# Fitting a helical minibinder to a stress responsive A/B barrel domain

A site that mixes hydrocarbon with charge poses a double problem: a binder has to cover the nonpolar surface while leaving nearby charged groups either paired or in water. The stress responsive A/B barrel domain from Proteinivoraceae offers such a site, with leucine, valine and proline alongside lysine and glutamate. All structures and binding effects here are a prediction model's plausible guesses, not measurements.

Target sequence: MIKHVVMFKLEEPTEENLKGAKELILAMFGKIEGLNSLEVGINVVESPRAYDLVLISTHENLEALKNYATHPVHLPVVEHMRKICKSIVSVDFEIE

Starting binder sequence: SRLRRAHQRKLPRIRSLLDFAAAFKEIVDEYMVLIQARRRELKEAAGASPEEREAIEAEKEELKQEMRETAYEALKAYERAQREKARRASGQQ

Structure prediction before any mutation:
């Protein structure tokens, strides 16, 4: 199984923007084959290294992760997040 | 299609990010019902002719494409509303 972790730093991290981004991302769940779990967190600890939002998902395997990346449900969400974020970073790793 | 036009009529209501998220969820939920119905139909058509299976597969793929396009229309409606909001705020200064 693959765990996918993405951290977002928004240009304008207002409560409205964070809640809306969280709801938008969570709307993908149950719609993409091989997406086994999806979690979104809003940062509550201010620090110089802090990002604003985290996406944590699990995927059946690497093929499922590639299907997620190109899925028609995922693409509008990615386009939106790219436009509202000043930084996006990610790590993908194997779990059992 | 009828489903796409129904969503297109709602596009002017999208003003905030929360409006876009709700519209996106509604679009995806409704199209996935139709797409999953086509997936079940393909499983039940194991003994059907190649032409029948190909037609069902083509319809499924058309639904996926229409879902994508409809979701992008909602995103663009949100972006237009944000540009209009910014122009009104600038005109007040």
């Amino acid at each position: 199984m693959i765990k996918h972790v993405v951290m977002f730093k928004l240009e304008e991290p207002t409560e409205e923007n964070l809640k809306g981004a969280k709801e938008l991302i969570l709307a993908m769940f149950g719609k993409i084959e091989g997406l086994n779990s999806l979690e979104v967190g809003i940062n509550v600890v201010e620090s110089p290294r802090a990002y604003d939002l985290v996406l944590i998902s699990t995927h059946e395997n690497l093929e499922a992760l590639k299907n997620y990346a190109t899925h028609p449900v995922h693409l509008p969400v990615v386009e939106h997040m790219r436009k509202i974020c000043k930084s996006i970073v990610s790590v993908d790793f194997e779990i059992e | 299609s009828r489903l796409r036009r129904a969503h297109q009529r709602k596009l002017p209501r999208i003003r905030s990010l929360l409006d876009f998220a709700a519209a996106f969820k509604e679009i995806v939920d409704e199209y996935m019902v139709l797409i999953q119905a086509r997936r079940r139909e393909l499983k039940e058509a194991a003994g059907a002719s190649p032409e029948e299976r190909e037609a069902i597969e083509a319809e499924k793929e058309e639904l996926k494409q229409e879902m994508r396009e409809t979701a992008y229309e909602a995103l663009k409606a949100y972006e237009r509303a944000q540009r209009e909001k910014a122009r009104r705020a600038s005109g007040q200064q």

The 93-residue binder meets the target through helices 2 and 3. Each design is compared with the parent, the best sequence so far.

## 1. V28T+R68L

Applied to this binder, V28T+R68L is predicted to be highly beneficial for binding. On helix 2, Val28 rests against target Lys31 and Val73, whereas Thr28 leaves Val73 and adds a hydrogen bond to Lys31. On helix 3, Leu68 keeps the arginine's contacts with target Pro72 and Leu75 and also reaches Pro76.

A hydroxyl plausibly suits the lysine, and an uncharged side chain the nonpolar patch, but neither replacement can be credited alone. This design becomes the parent.

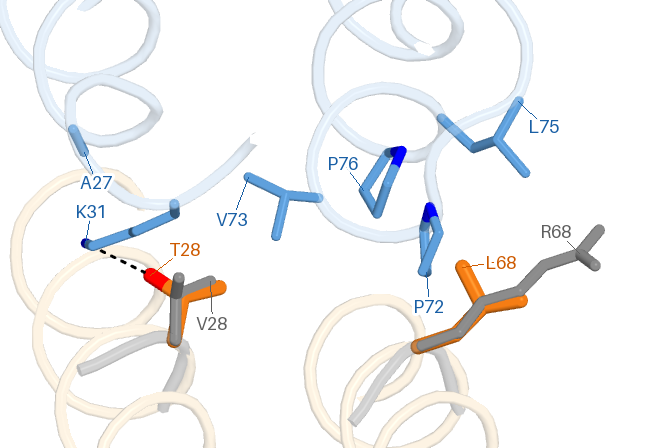
V28T+R68L, with old side chains gray, new ones orange, and target Ala27, Lys31, Pro72, Val73, Leu75 and Pro76 blue. Dashes in these pictures mark polar contacts in a single prediction; the description keeps to bonds found in a majority of the models.

## 2. E79L

On this prediction, E79L would make binding much weaker. The binder's Glu79, on helix 3, forms a salt bridge with target Lys83; leucine touches that lysine but cannot pair with its charge. Binder Lys76 also loses its bridge to the target's own Glu79, though it no longer sits near the like charge of Lys83. Lost charge pairing is the likely cost, and the parent stays.

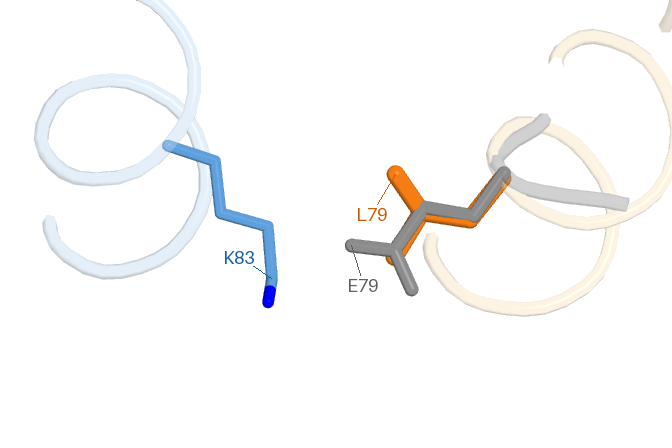
E79L beside target Lys83.

## 3. F20L

Introducing F20L is expected to leave binding about intact. Phe20 on helix 2 lies against target Leu24 and His80, and the smaller leucine keeps only His80. Elsewhere, binder Thr28 and Met32 gain contact with target Val73, while binder Leu75 and Lys76 lose theirs with target Glu79. These shifts may offset one another. Phe20 is retained.

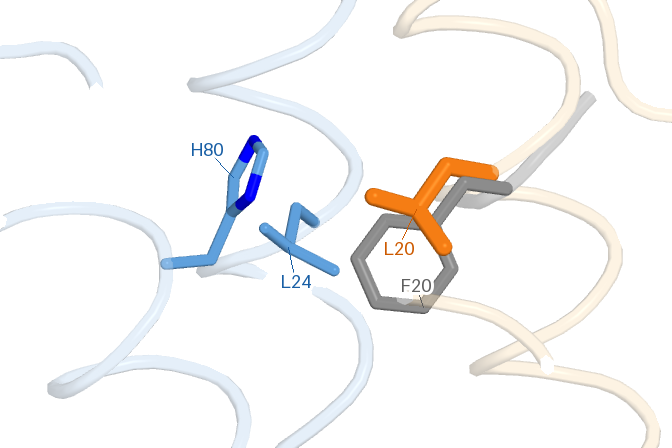
F20L with target Leu24 and His80.

## 4. R15K

Adding R15K should make little difference to modelled binding. This binder loop position keeps its positive charge, and neither side chain has a steady contact with the target. The parent is unchanged.

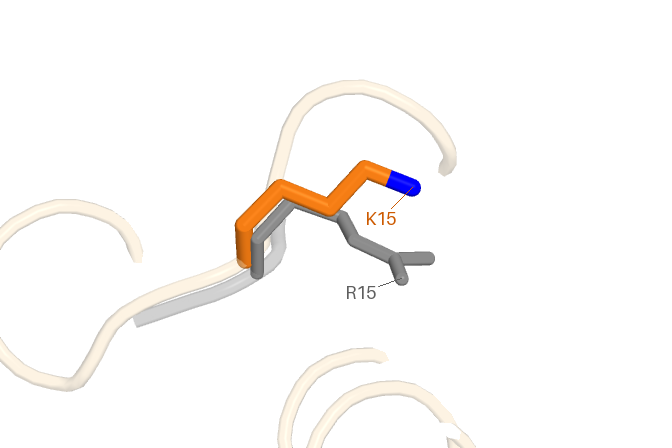
R15K, with no target residue close enough to draw.

## 5. A71M

A71M is predicted to be detrimental to binding. Ala71 on helix 3 sits against target Pro76, and methionine extends to Val73 as well. Binder Phe24 also picks up target Met28, and binder Thr28 picks up Val73. These added contacts do not explain the decline, although a long side chain may fit poorly where a methyl group already reaches the target. Alanine stays.

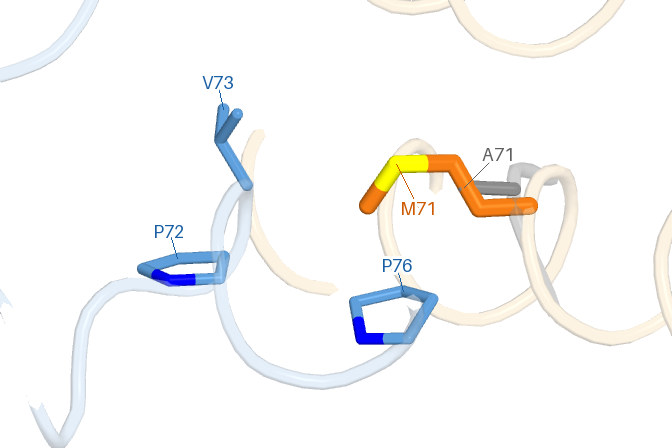
A71M near target Pro72, Val73 and Pro76.

## 6. Y72M

On this prediction, Y72M would make binding stronger. Tyr72 on helix 3 spans target Leu75, Pro76 and Glu79 and hydrogen bonds to that glutamate, while methionine touches only Pro76. Binder Lys76 loses its salt bridge to target Glu79, and binder Phe24 gains contact with target Met28.

The lost contacts do not account for an improvement. Possibly a flexible, nonpolar side chain lets the helices settle more comfortably than the rigid ring does. Met72 is carried forward.

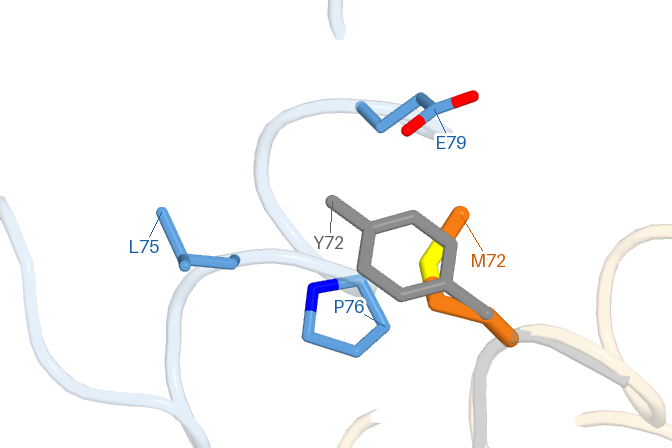
Y72M with target Leu75, Pro76 and Glu79.

## 7. Q36N

Introducing Q36N is expected to leave binding much as it is. The replacement shortens an amide side chain on helix 2, and neither version holds a lasting contact with the target. The parent keeps Gln36.

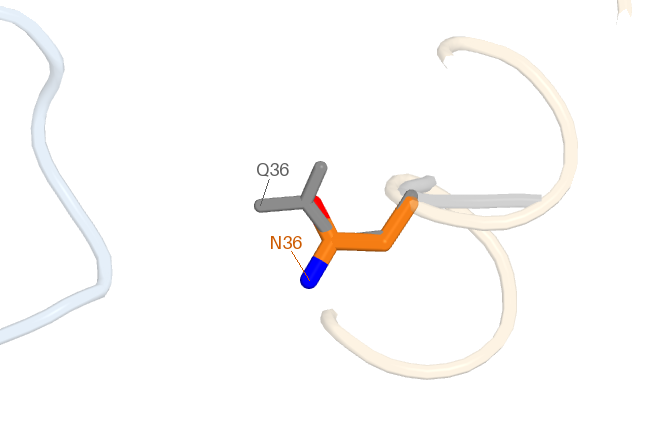
Q36N, with no target residue near enough to show.

## 8. E79D

Adding E79D should leave computed binding about the same. Aspartate, one methylene shorter, gives up the glutamate's packing against target Lys83 but preserves the salt bridge. Set beside E79L, this suggests that charge matters more here than side-chain length. The binder keeps Glu79.

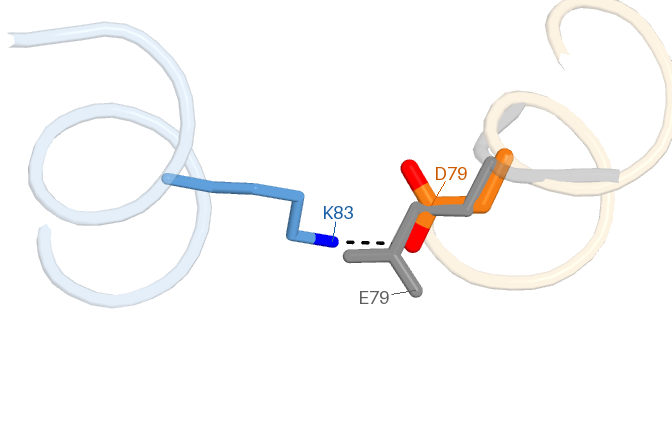
E79D beside target Lys83.

## 9. F24W

Applied to the parent, F24W is predicted to be severely detrimental to binding. Phe24 on helix 2 nestles among target Leu24, Ala27, Met28, Val73, Pro76 and Val77. Tryptophan meets the same residues, so the contacts alone give no explanation. The larger indole may crowd this hydrophobic pocket or bury its NH without a partner. Phe24 stays.

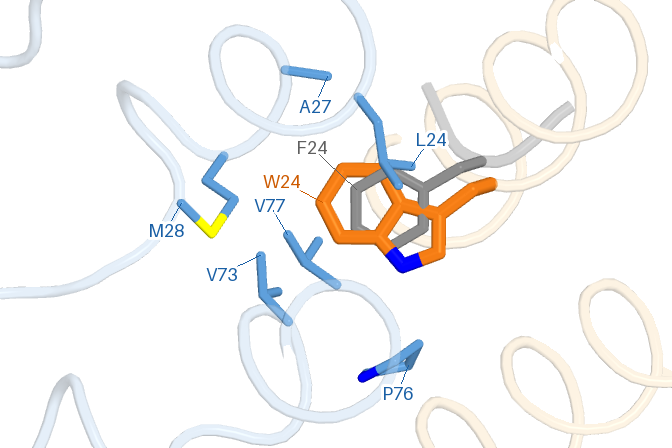
F24W among target Leu24, Ala27, Met28, Val73, Pro76 and Val77.

## 10. F24M+M72F

On this prediction, F24M+M72F would make binding far weaker. Within the pocket, Met24 reaches only target Leu24 and Pro76. Phe72 adds target Leu75 and Glu79 to its Pro76 contact, much like the earlier tyrosine, while binder Thr28 gains target Val73 and binder Met67 gains target Pro72.

An underfilled pocket is a likely cause, but the return of a ring at binder position 72 may contribute. Neither replacement is kept.

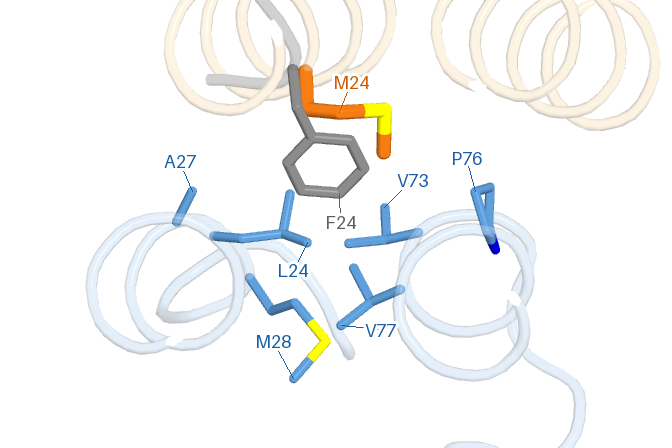
F24M with target Leu24, Ala27, Met28, Val73, Pro76 and Val77.

## 11. F24I+M67F

Introducing F24I+M67F is expected to lower binding sharply. In the parent, Phe24 fills the pocket and Met67 on helix 3 touches target Val73. The new design cannot be placed reliably on the target, so its contacts are unknown. Branched isoleucine may be a poor substitute for a flat ring, but its effect cannot be separated from that of Phe67. The parent stands.

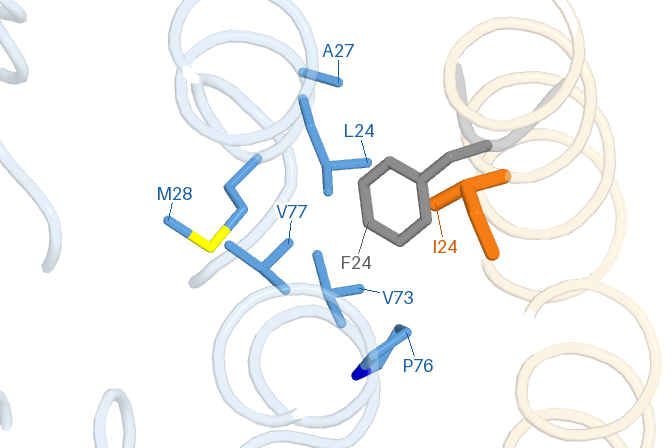
F24I with target Leu24, Ala27, Met28, Val73, Pro76 and Val77.

## 12. L68M

Adding L68M should make no real difference to predicted binding. Methionine keeps the leucine's contacts with target Pro72 and Leu75 but drops Pro76, while binder Met72 gains target Glu79. The patch seems to accept either aliphatic side chain. Leu68 remains.

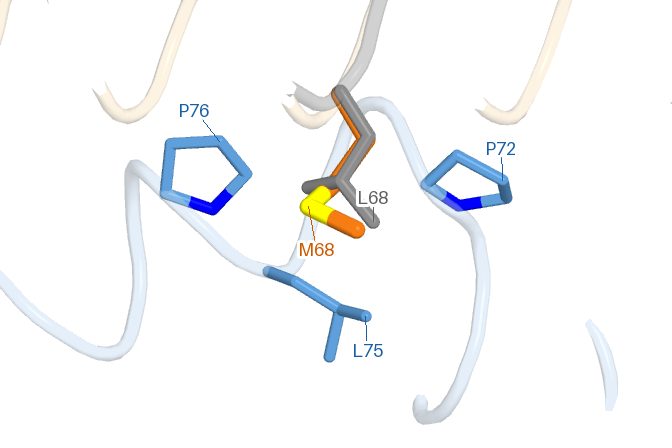
L68M near target Pro72, Leu75 and Pro76.

## 13. E79M

E79M is predicted to harm binding. Methionine still lies against target Lys83, but the salt bridge is gone, as is another between binder Arg39 and target Glu33. Both nonpolar replacements at this position fare worse while aspartate holds level, which points to a need for negative charge. The parent keeps its glutamate.

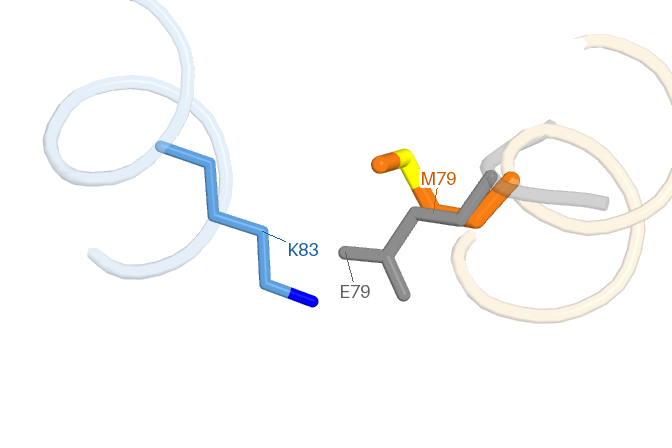
E79M beside target Lys83.

## 14. T28Q

On this prediction, T28Q would weaken binding greatly. Glutamine touches target Lys31 and Val73, as the original valine does, and lacks the threonine's hydrogen bond to Lys31. Polarity alone appears insufficient, and the short threonine probably holds its hydroxyl at a suitable distance. Thr28 stays.

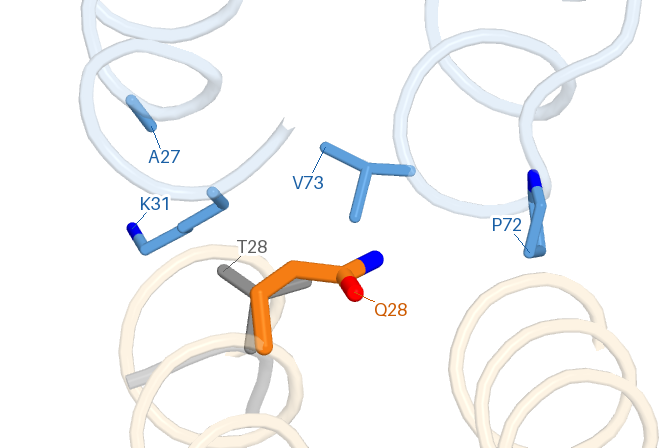
T28Q with target Ala27, Lys31, Pro72 and Val73.

## 15. F24A

Introducing F24A is expected to lower binding steeply. Alanine only grazes target Leu24 and loses the rest of the pocket. New contacts from binder Thr28 to target Val73 and from binder Met67 to target Pro72 do not compensate. As a single replacement, this gives direct support to the importance of the ring, which the parent keeps.

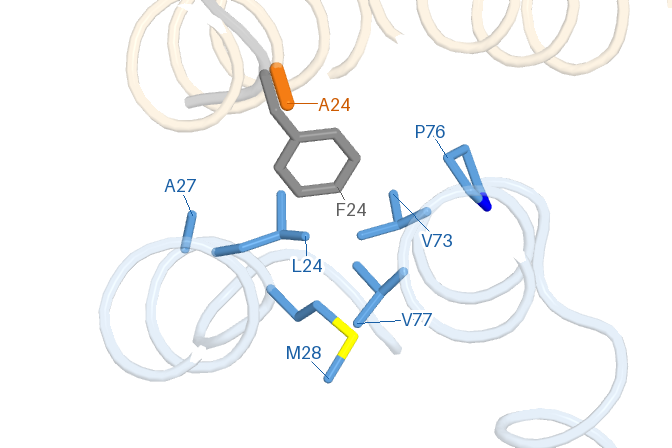
F24A with target Leu24, Ala27, Met28, Val73, Pro76 and Val77.

## 16. L17A

Adding L17A should make modelled binding tighter. Leu17, at the start of helix 2, contacts target Asn17, Gly20, Ala21 and His80. Alanine instead sits against target Glu16 and makes a backbone hydrogen bond with it, and binder Ser16 now touches that glutamate too. Removing bulk may let this end of the helix approach more closely. Ala17 is carried forward.

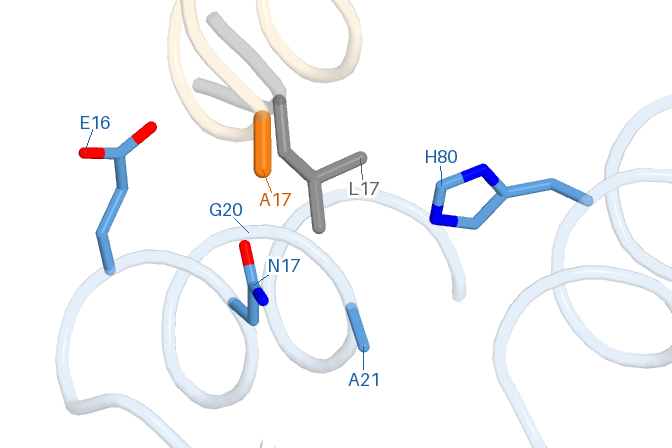
L17A with target Glu16, Asn17, Gly20, Ala21 and His80.

## The final design

Design 16 is the best overall. It carries L17A+V28T+R68L+Y72M and is predicted to bind far better than the starting binder, with a confidently modelled interface.

Final binder sequence: SRLRRAHQRKLPRIRSALDFAAAFKEITDEYMVLIQARRRELKEAAGASPEEREAIEAEKEELKQEMLETAMEALKAYERAQREKARRASGQQ

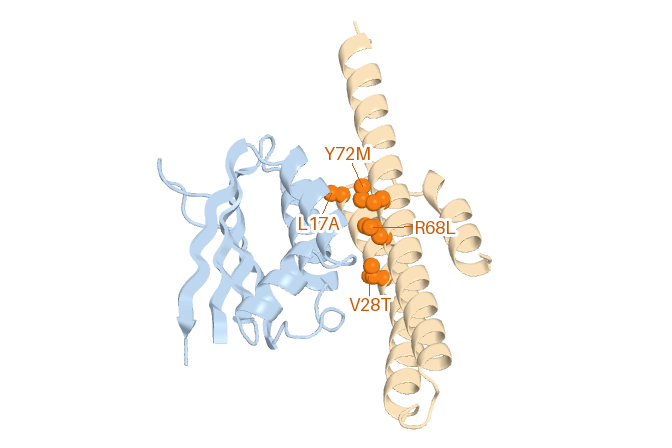
The final complex, with the target pale blue, the binder pale orange, and side chains that differ from the start as orange spheres.

## What this target wants

The predictions favor phenylalanine at binder position 24, in the pocket lined by target Leu24, Ala27, Met28, Val73, Pro76 and Val77. Larger tryptophan and smaller alanine both fare much worse, as do the paired designs containing methionine or isoleucine. Around this anchor, they favor partners for the target's lysines: threonine at binder position 28 to hydrogen bond with Lys31, and glutamate or aspartate at 79 to pair with Lys83. Glutamine at 28 and nonpolar residues at 79 are disfavored.

Facing target Leu75 and Pro76, the favored binder residues are leucine or methionine at 68 and methionine over tyrosine at 72. Extra bulk is best avoided at binder positions 17 and 71, where alanine outperforms a larger side chain that touches more of the target. Binder position 20 tolerates leucine, and conservative replacements at 15 and 36 have little predicted effect.